Interviewer: How does an antibody grip a mostly helical surface where acidic side chains lie among small hydrophobic patches? That is the problem at this site on a DsbA family protein from Streptomyces.

The target sequence is: MSDTTTAPSSPVVLEAWFDLQCPDCFQALGDVRALREKYGDRLDVQLRHFPLAKHKHAYAAAQAAEEAAAQGKGWPYAEALLARTADLADRGEPVLLEVAAELGLDAEEFDTALIDGRHLLTVDADEAEGKAIKVTGTPTYVIDGERLDGGRSQDGLRARIEAAVDRLLTA

The starting antibody Fv is: VH: QVQLKQSGPGLVQPSQSLSITCTVSGFSLSGYRIHWVRQSPGKGLEWLGLISRFGKTYYSPAFISRLSISEDNSKSQVFFKMNSLQADDTAIYFCARQQEFGIFGGMDYWGQGTSVTVSS VL: DIVMTQSQKFMSTTVGDRVSITCKASQNVYFFLAWYQQKPGQSPKLLIYSANYRATGVPDRFTGSGSGTDFTLTISNMQSEDLADYFCQQHSFGTPITFGGGTKLEIK

Designer: It has to accommodate the charges while covering the nonpolar surface between them. Every structure and binding outcome here is a computed prediction, not a measurement. Each candidate is compared with the best design so far, the incumbent, and numbering runs sequentially along each chain instead of following an antibody scheme.

Interviewer: What happens with heavy Arg53 to Met, in CDR-H2?

Designer: It underperforms in silico. Arginine forms a salt bridge with target Asp111, which neutral methionine cannot do. That loss is a plausible cause, but the candidate's placement is too uncertain to describe new contacts.

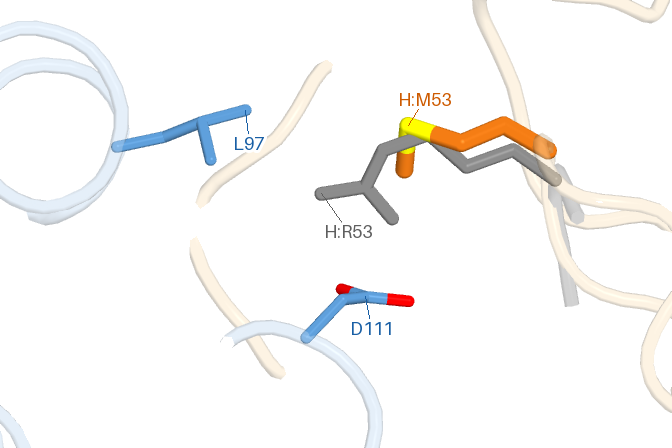
Heavy Arg53 to Met near target Leu97 and Asp111, with the old side chain gray, the new one orange and target residues blue. Throughout, dashed lines are the polar contacts of just the one model drawn; a bond that most other predictions lack is treated as absent in the text.

Interviewer: And heavy Tyr58 to Lys, in the same loop?

Designer: The edit is computed to be unfavorable. Tyrosine hydrogen-bonds to target Thr112 and rests against target Ile115. No reliable arrangement emerges with lysine, so I can only infer that a flexible, charged chain is a poor substitute for a ring bearing a hydroxyl.

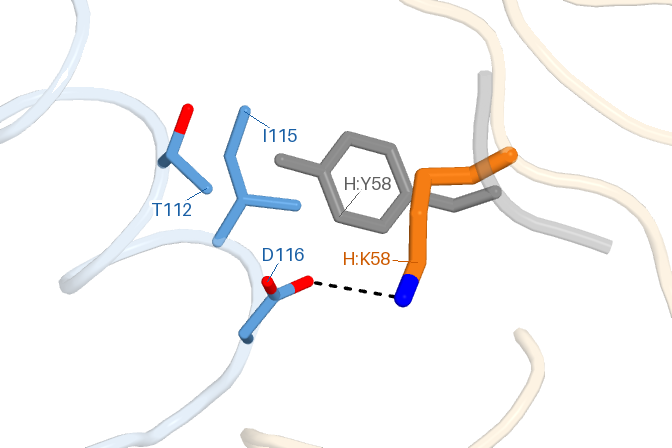
Heavy Tyr58 to Lys, with target Thr112, Ile115 and Asp116.

Interviewer: What about heavy Phe54 to His, also in CDR-H2?

Designer: This candidate underperforms in silico, leaving the starting design as the incumbent. Phenylalanine lies across target Ala107, Glu108 and Asp111 on a helix. Even acidic residues offer carbon surface, which the smaller, more polar histidine may cover less well, though its position cannot be predicted with confidence.

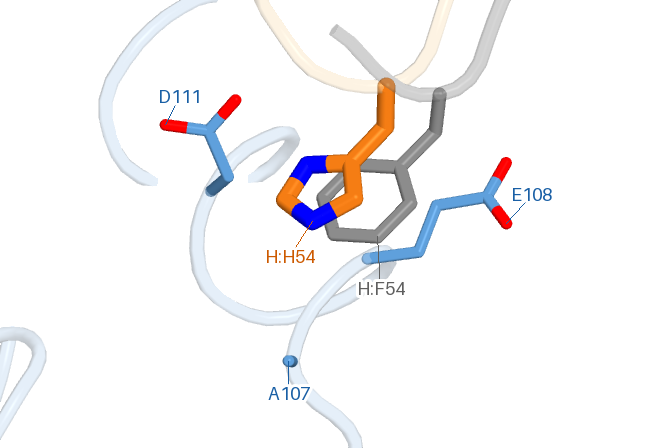
Heavy Phe54 to His, beside target Ala107, Glu108 and Asp111.

Interviewer: How does heavy Glu100 to Leu fare in CDR-H3?

Designer: It outperforms the incumbent in silico and is carried forward. Glutamate only grazes target Pro94, while leucine brushes target Glu93 and Pro94. Such faint contacts explain little. The benefit may come from removing a negative charge near target Glu93.

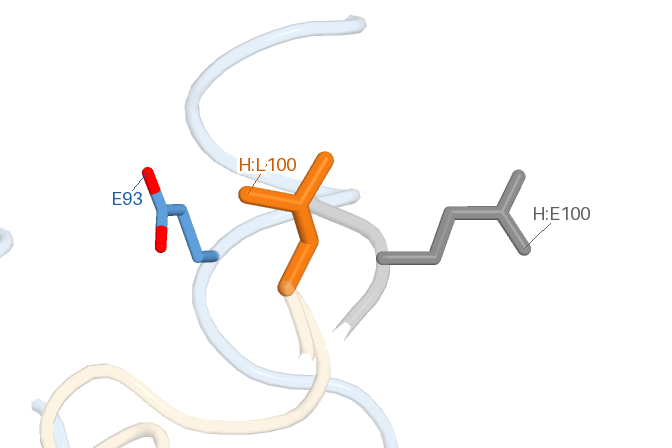
Heavy Glu100 to Leu, with target Glu93.

Interviewer: On that background, what does heavy Arg53 to Lys do?

Designer: It is computed to be unfavorable. Arginine here touches target Leu97 and makes a salt bridge with target Asp111. Lysine keeps these and adds a bridge to target Glu93, while light Phe93 gains contact with target Asp116. The contacts don't explain the result, although arginine's flat guanidinium group may offer better hydrogen-bond geometry.

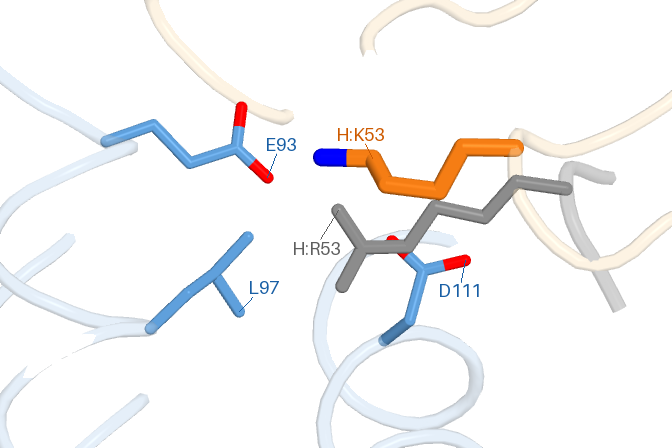
Heavy Arg53 to Lys, among target Glu93, Leu97 and Asp111.

Interviewer: What comes of light Tyr30 to Arg, in CDR-L1?

Designer: That edit is computed to be favorable and joins the incumbent. Tyrosine leans against target Tyr59. Arginine preserves the contact and adds salt bridges to target Asp124 and Glu127, so it probably suits both the ring and the neighboring acids. Elsewhere, a backbone hydrogen bond appears between light Ser50 and target Lys56.

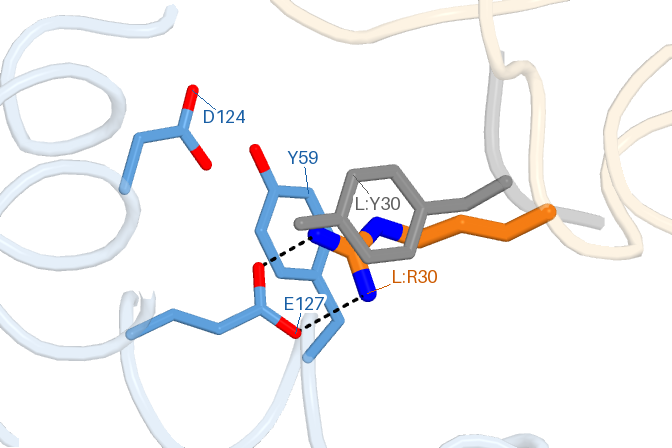
Light Tyr30 to Arg, with target Tyr59, Asp124 and Glu127.

Interviewer: And heavy Gly102 to Pro, in CDR-H3?

Designer: In silico, it underperforms. Glycine hardly reaches target Glu93, whereas proline sits against it, and heavy Ile103 gains contact with target Leu114. Added contact doesn't account for the decline. Perhaps the loop needs a backbone shape that proline's ring restricts.

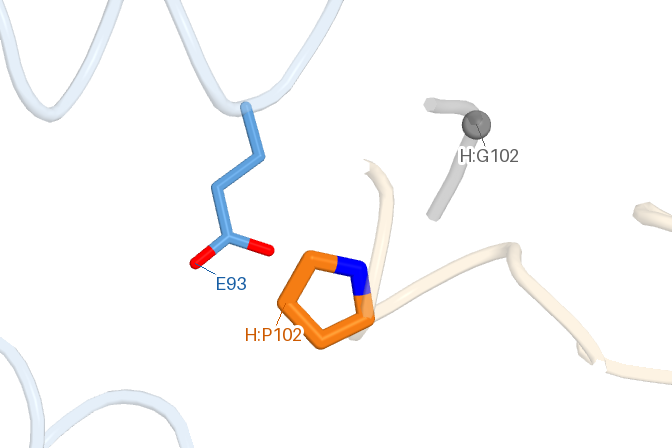
Heavy Gly102 to Pro near target Glu93, with the old binder overlaid on the new pose.

Interviewer: What is the prediction for heavy Phe54 to Ile?

Designer: It underperforms in silico by a wide margin. Isoleucine retains contact with target Glu108 and Asp111 but loses target Ala107. Elsewhere, heavy CDR-H3 gains contacts, while light Phe31 leaves target Lys56 and light Phe93 leaves target Ala60. A side chain branching close to the backbone seems unable to replace the broad ring.

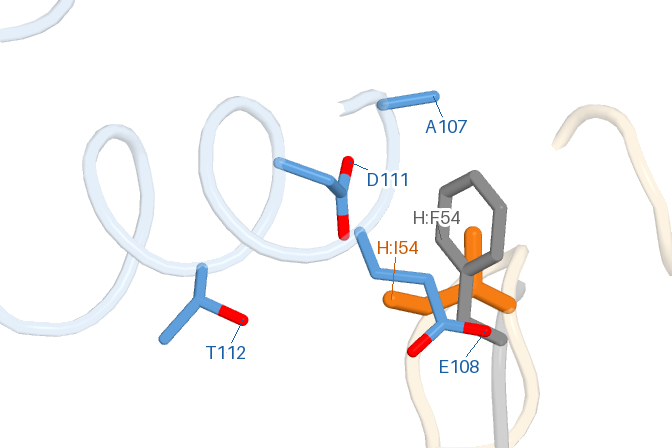
Heavy Phe54 to Ile, with target Ala107, Glu108, Asp111 and Thr112.

Interviewer: How about light Gly94 to Tyr, in CDR-L3?

Designer: The change is computed to be unfavorable. Glycine's main chain hydrogen-bonds to that of target Ile115. Tyrosine instead meets target Leu120 and Leu121, and the antibody shifts. Some heavy-chain contacts appear, but light Ser50 and Asn52 lose their hydrogen bonds to target Lys56. Making room for the ring may cost more than it returns.

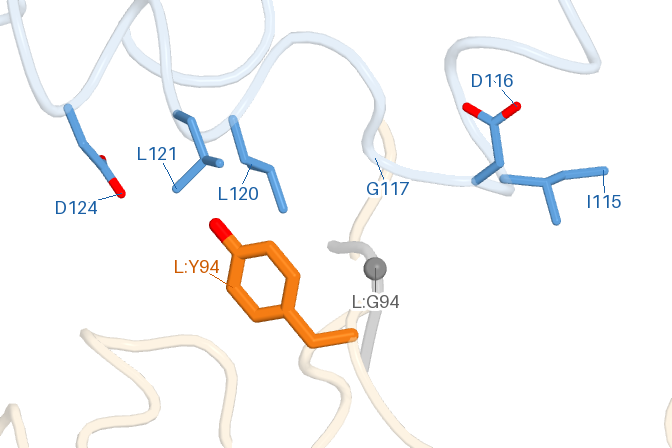
Light Gly94 to Tyr, with target residues including Ile115, Leu120 and Leu121.

Interviewer: What follows from heavy Phe104 to Val, in CDR-H3?

Designer: Valine underperforms in silico. Phenylalanine only skims target Ala60, and valine has no consistent target contact. Heavy Arg53 and Leu100 gain contacts, but light Arg30 loses its bridge to target Glu127, and light Phe31 and Ser50 lose their hold on target Lys56. The ring may help support the surrounding loops.

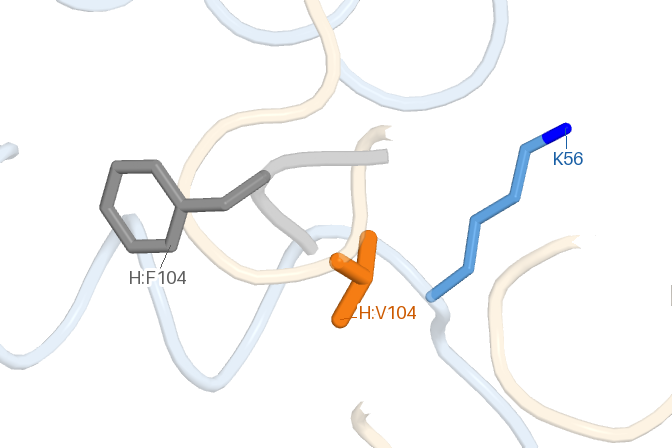
Heavy Phe104 to Val and target Lys56, with the old binder superimposed on the new pose.

Interviewer: And heavy Phe54 to Leu?

Designer: It is computed to be unfavorable. Leucine reaches target Ala107 and Asp111 but gives up target Glu108. The antibody repositions, gaining some contacts and losing others, including that of heavy Lys56 with target Thr112. Taken with histidine and isoleucine, this suggests a preference for a large, flat, nonpolar side chain.

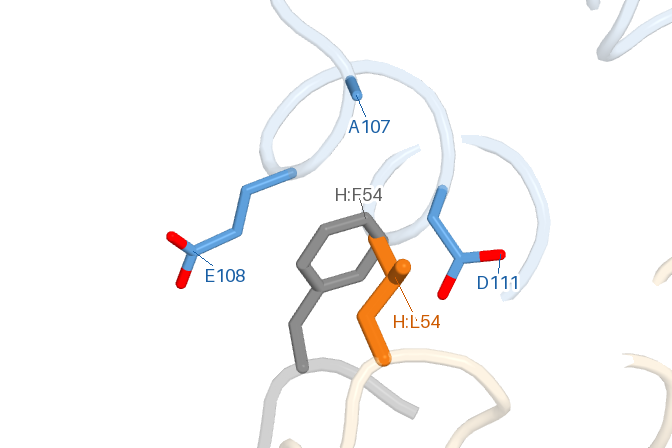
Heavy Phe54 to Leu, beside target Ala107, Glu108 and Asp111.

Interviewer: Where does heavy Arg53 to Leu land?

Designer: That candidate underperforms the incumbent in silico. Leucine touches target Asp111 but cannot reproduce arginine's salt bridge. Other contacts reshuffle, with light Arg30 gaining a hydrogen bond to target Tyr59 and losing its bridge to target Glu127. Since methionine and lysine also fall short, both charge and shape probably matter here.

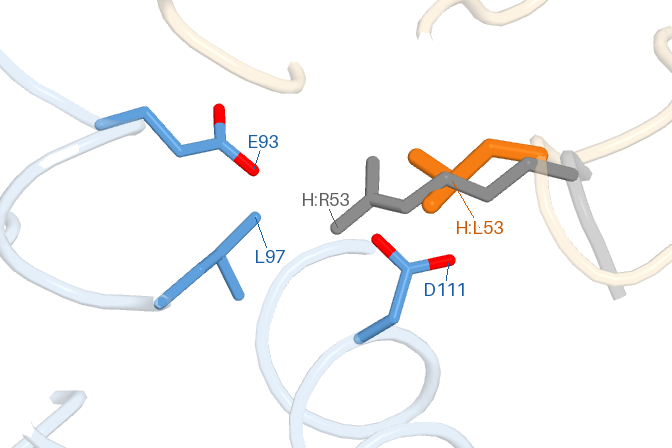
Heavy Arg53 to Leu, among target Glu93, Leu97 and Asp111.

Interviewer: What does light Arg30 to Trp give?

Designer: It is computed to be strongly unfavorable. Tryptophan hydrogen-bonds to target Asp124, but the salt bridges to target Asp124 and Glu127 disappear, as does the contact with target Tyr59. This acidic patch appears to suit a long cation better than a neutral aromatic.

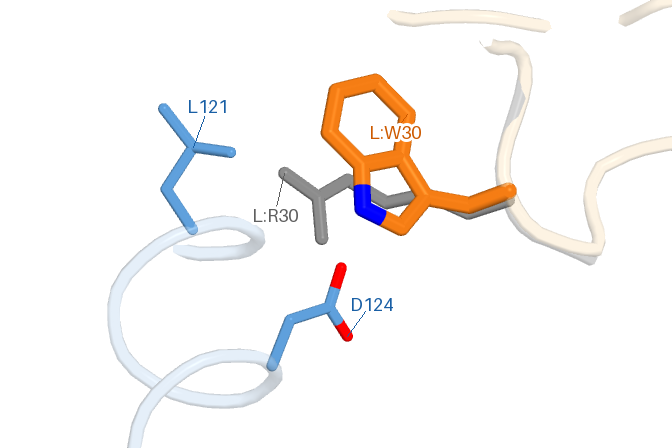
Light Arg30 to Trp near target Leu121 and Asp124, with the old binder overlaid on the new pose.

Interviewer: And light Phe93 to Gln, in CDR-L3?

Designer: Glutamine outperforms in silico, and this candidate becomes the incumbent. Phenylalanine nestles against target Tyr59, Ala60 and Gln63. Glutamine instead hydrogen-bonds to target Gln63 and the backbone of target Leu114, and touches target Leu120. Its amide probably satisfies polar groups that a phenyl ring cannot. Among other gains, heavy Arg53 forms a salt bridge with target Glu93.

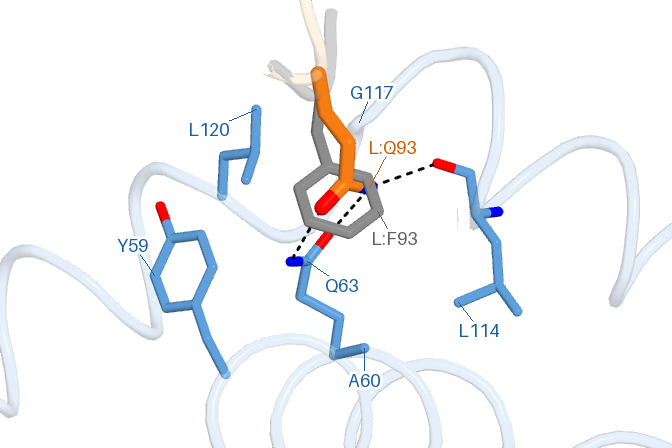
Light Phe93 to Gln, with target Tyr59, Ala60, Gln63, Leu114, Gly117 and Leu120.

Interviewer: Which design is best overall?

Designer: The one carrying heavy Glu100 to Leu, light Tyr30 to Arg and light Phe93 to Gln. It far outperforms the starting design in silico, and its interface is predicted with confidence.

Its sequence is: VH: QVQLKQSGPGLVQPSQSLSITCTVSGFSLSGYRIHWVRQSPGKGLEWLGLISRFGKTYYSPAFISRLSISEDNSKSQVFFKMNSLQADDTAIYFCARQQLFGIFGGMDYWGQGTSVTVSS VL: DIVMTQSQKFMSTTVGDRVSITCKASQNVRFFLAWYQQKPGQSPKLLIYSANYRATGVPDRFTGSGSGTDFTLTISNMQSEDLADYFCQQHSQGTPITFGGGTKLEIK

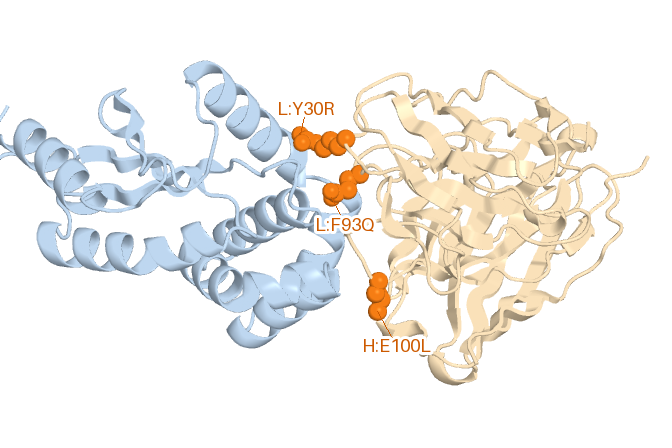
The whole final complex, with the target pale blue, the binder pale orange and side chains that differ from the start as orange spheres.

Interviewer: So what does this target want from a binder?

Designer: The predictions favor arginine facing its acidic patches: light Arg30 at target Asp124 and Glu127, and heavy Arg53 at target Glu93 and Asp111. Heavy Arg33 shares the latter patch, though no candidate tests it. They also favor a phenyl ring at heavy 54, tyrosine at heavy 58 against target Ile115, an uncharged leucine at heavy 100 near target Pro94, and a hydrogen-bonding amide at light 93.

Other untested residues round out the modelled interface. Heavy Phe101 meets target His57, heavy Ile103 covers target Ala60 and Leu114, and light-chain aromatics flank target Lys56 and Tyr59.

The predictions argue against an acid at heavy 100, a smaller side chain such as valine at heavy 104, and stiffening or enlarging the glycines at heavy 102 and light 94. They also disfavor seemingly conservative swaps at heavy 53 and 54, where keeping the charge or the hydrophobicity appears insufficient without the shape.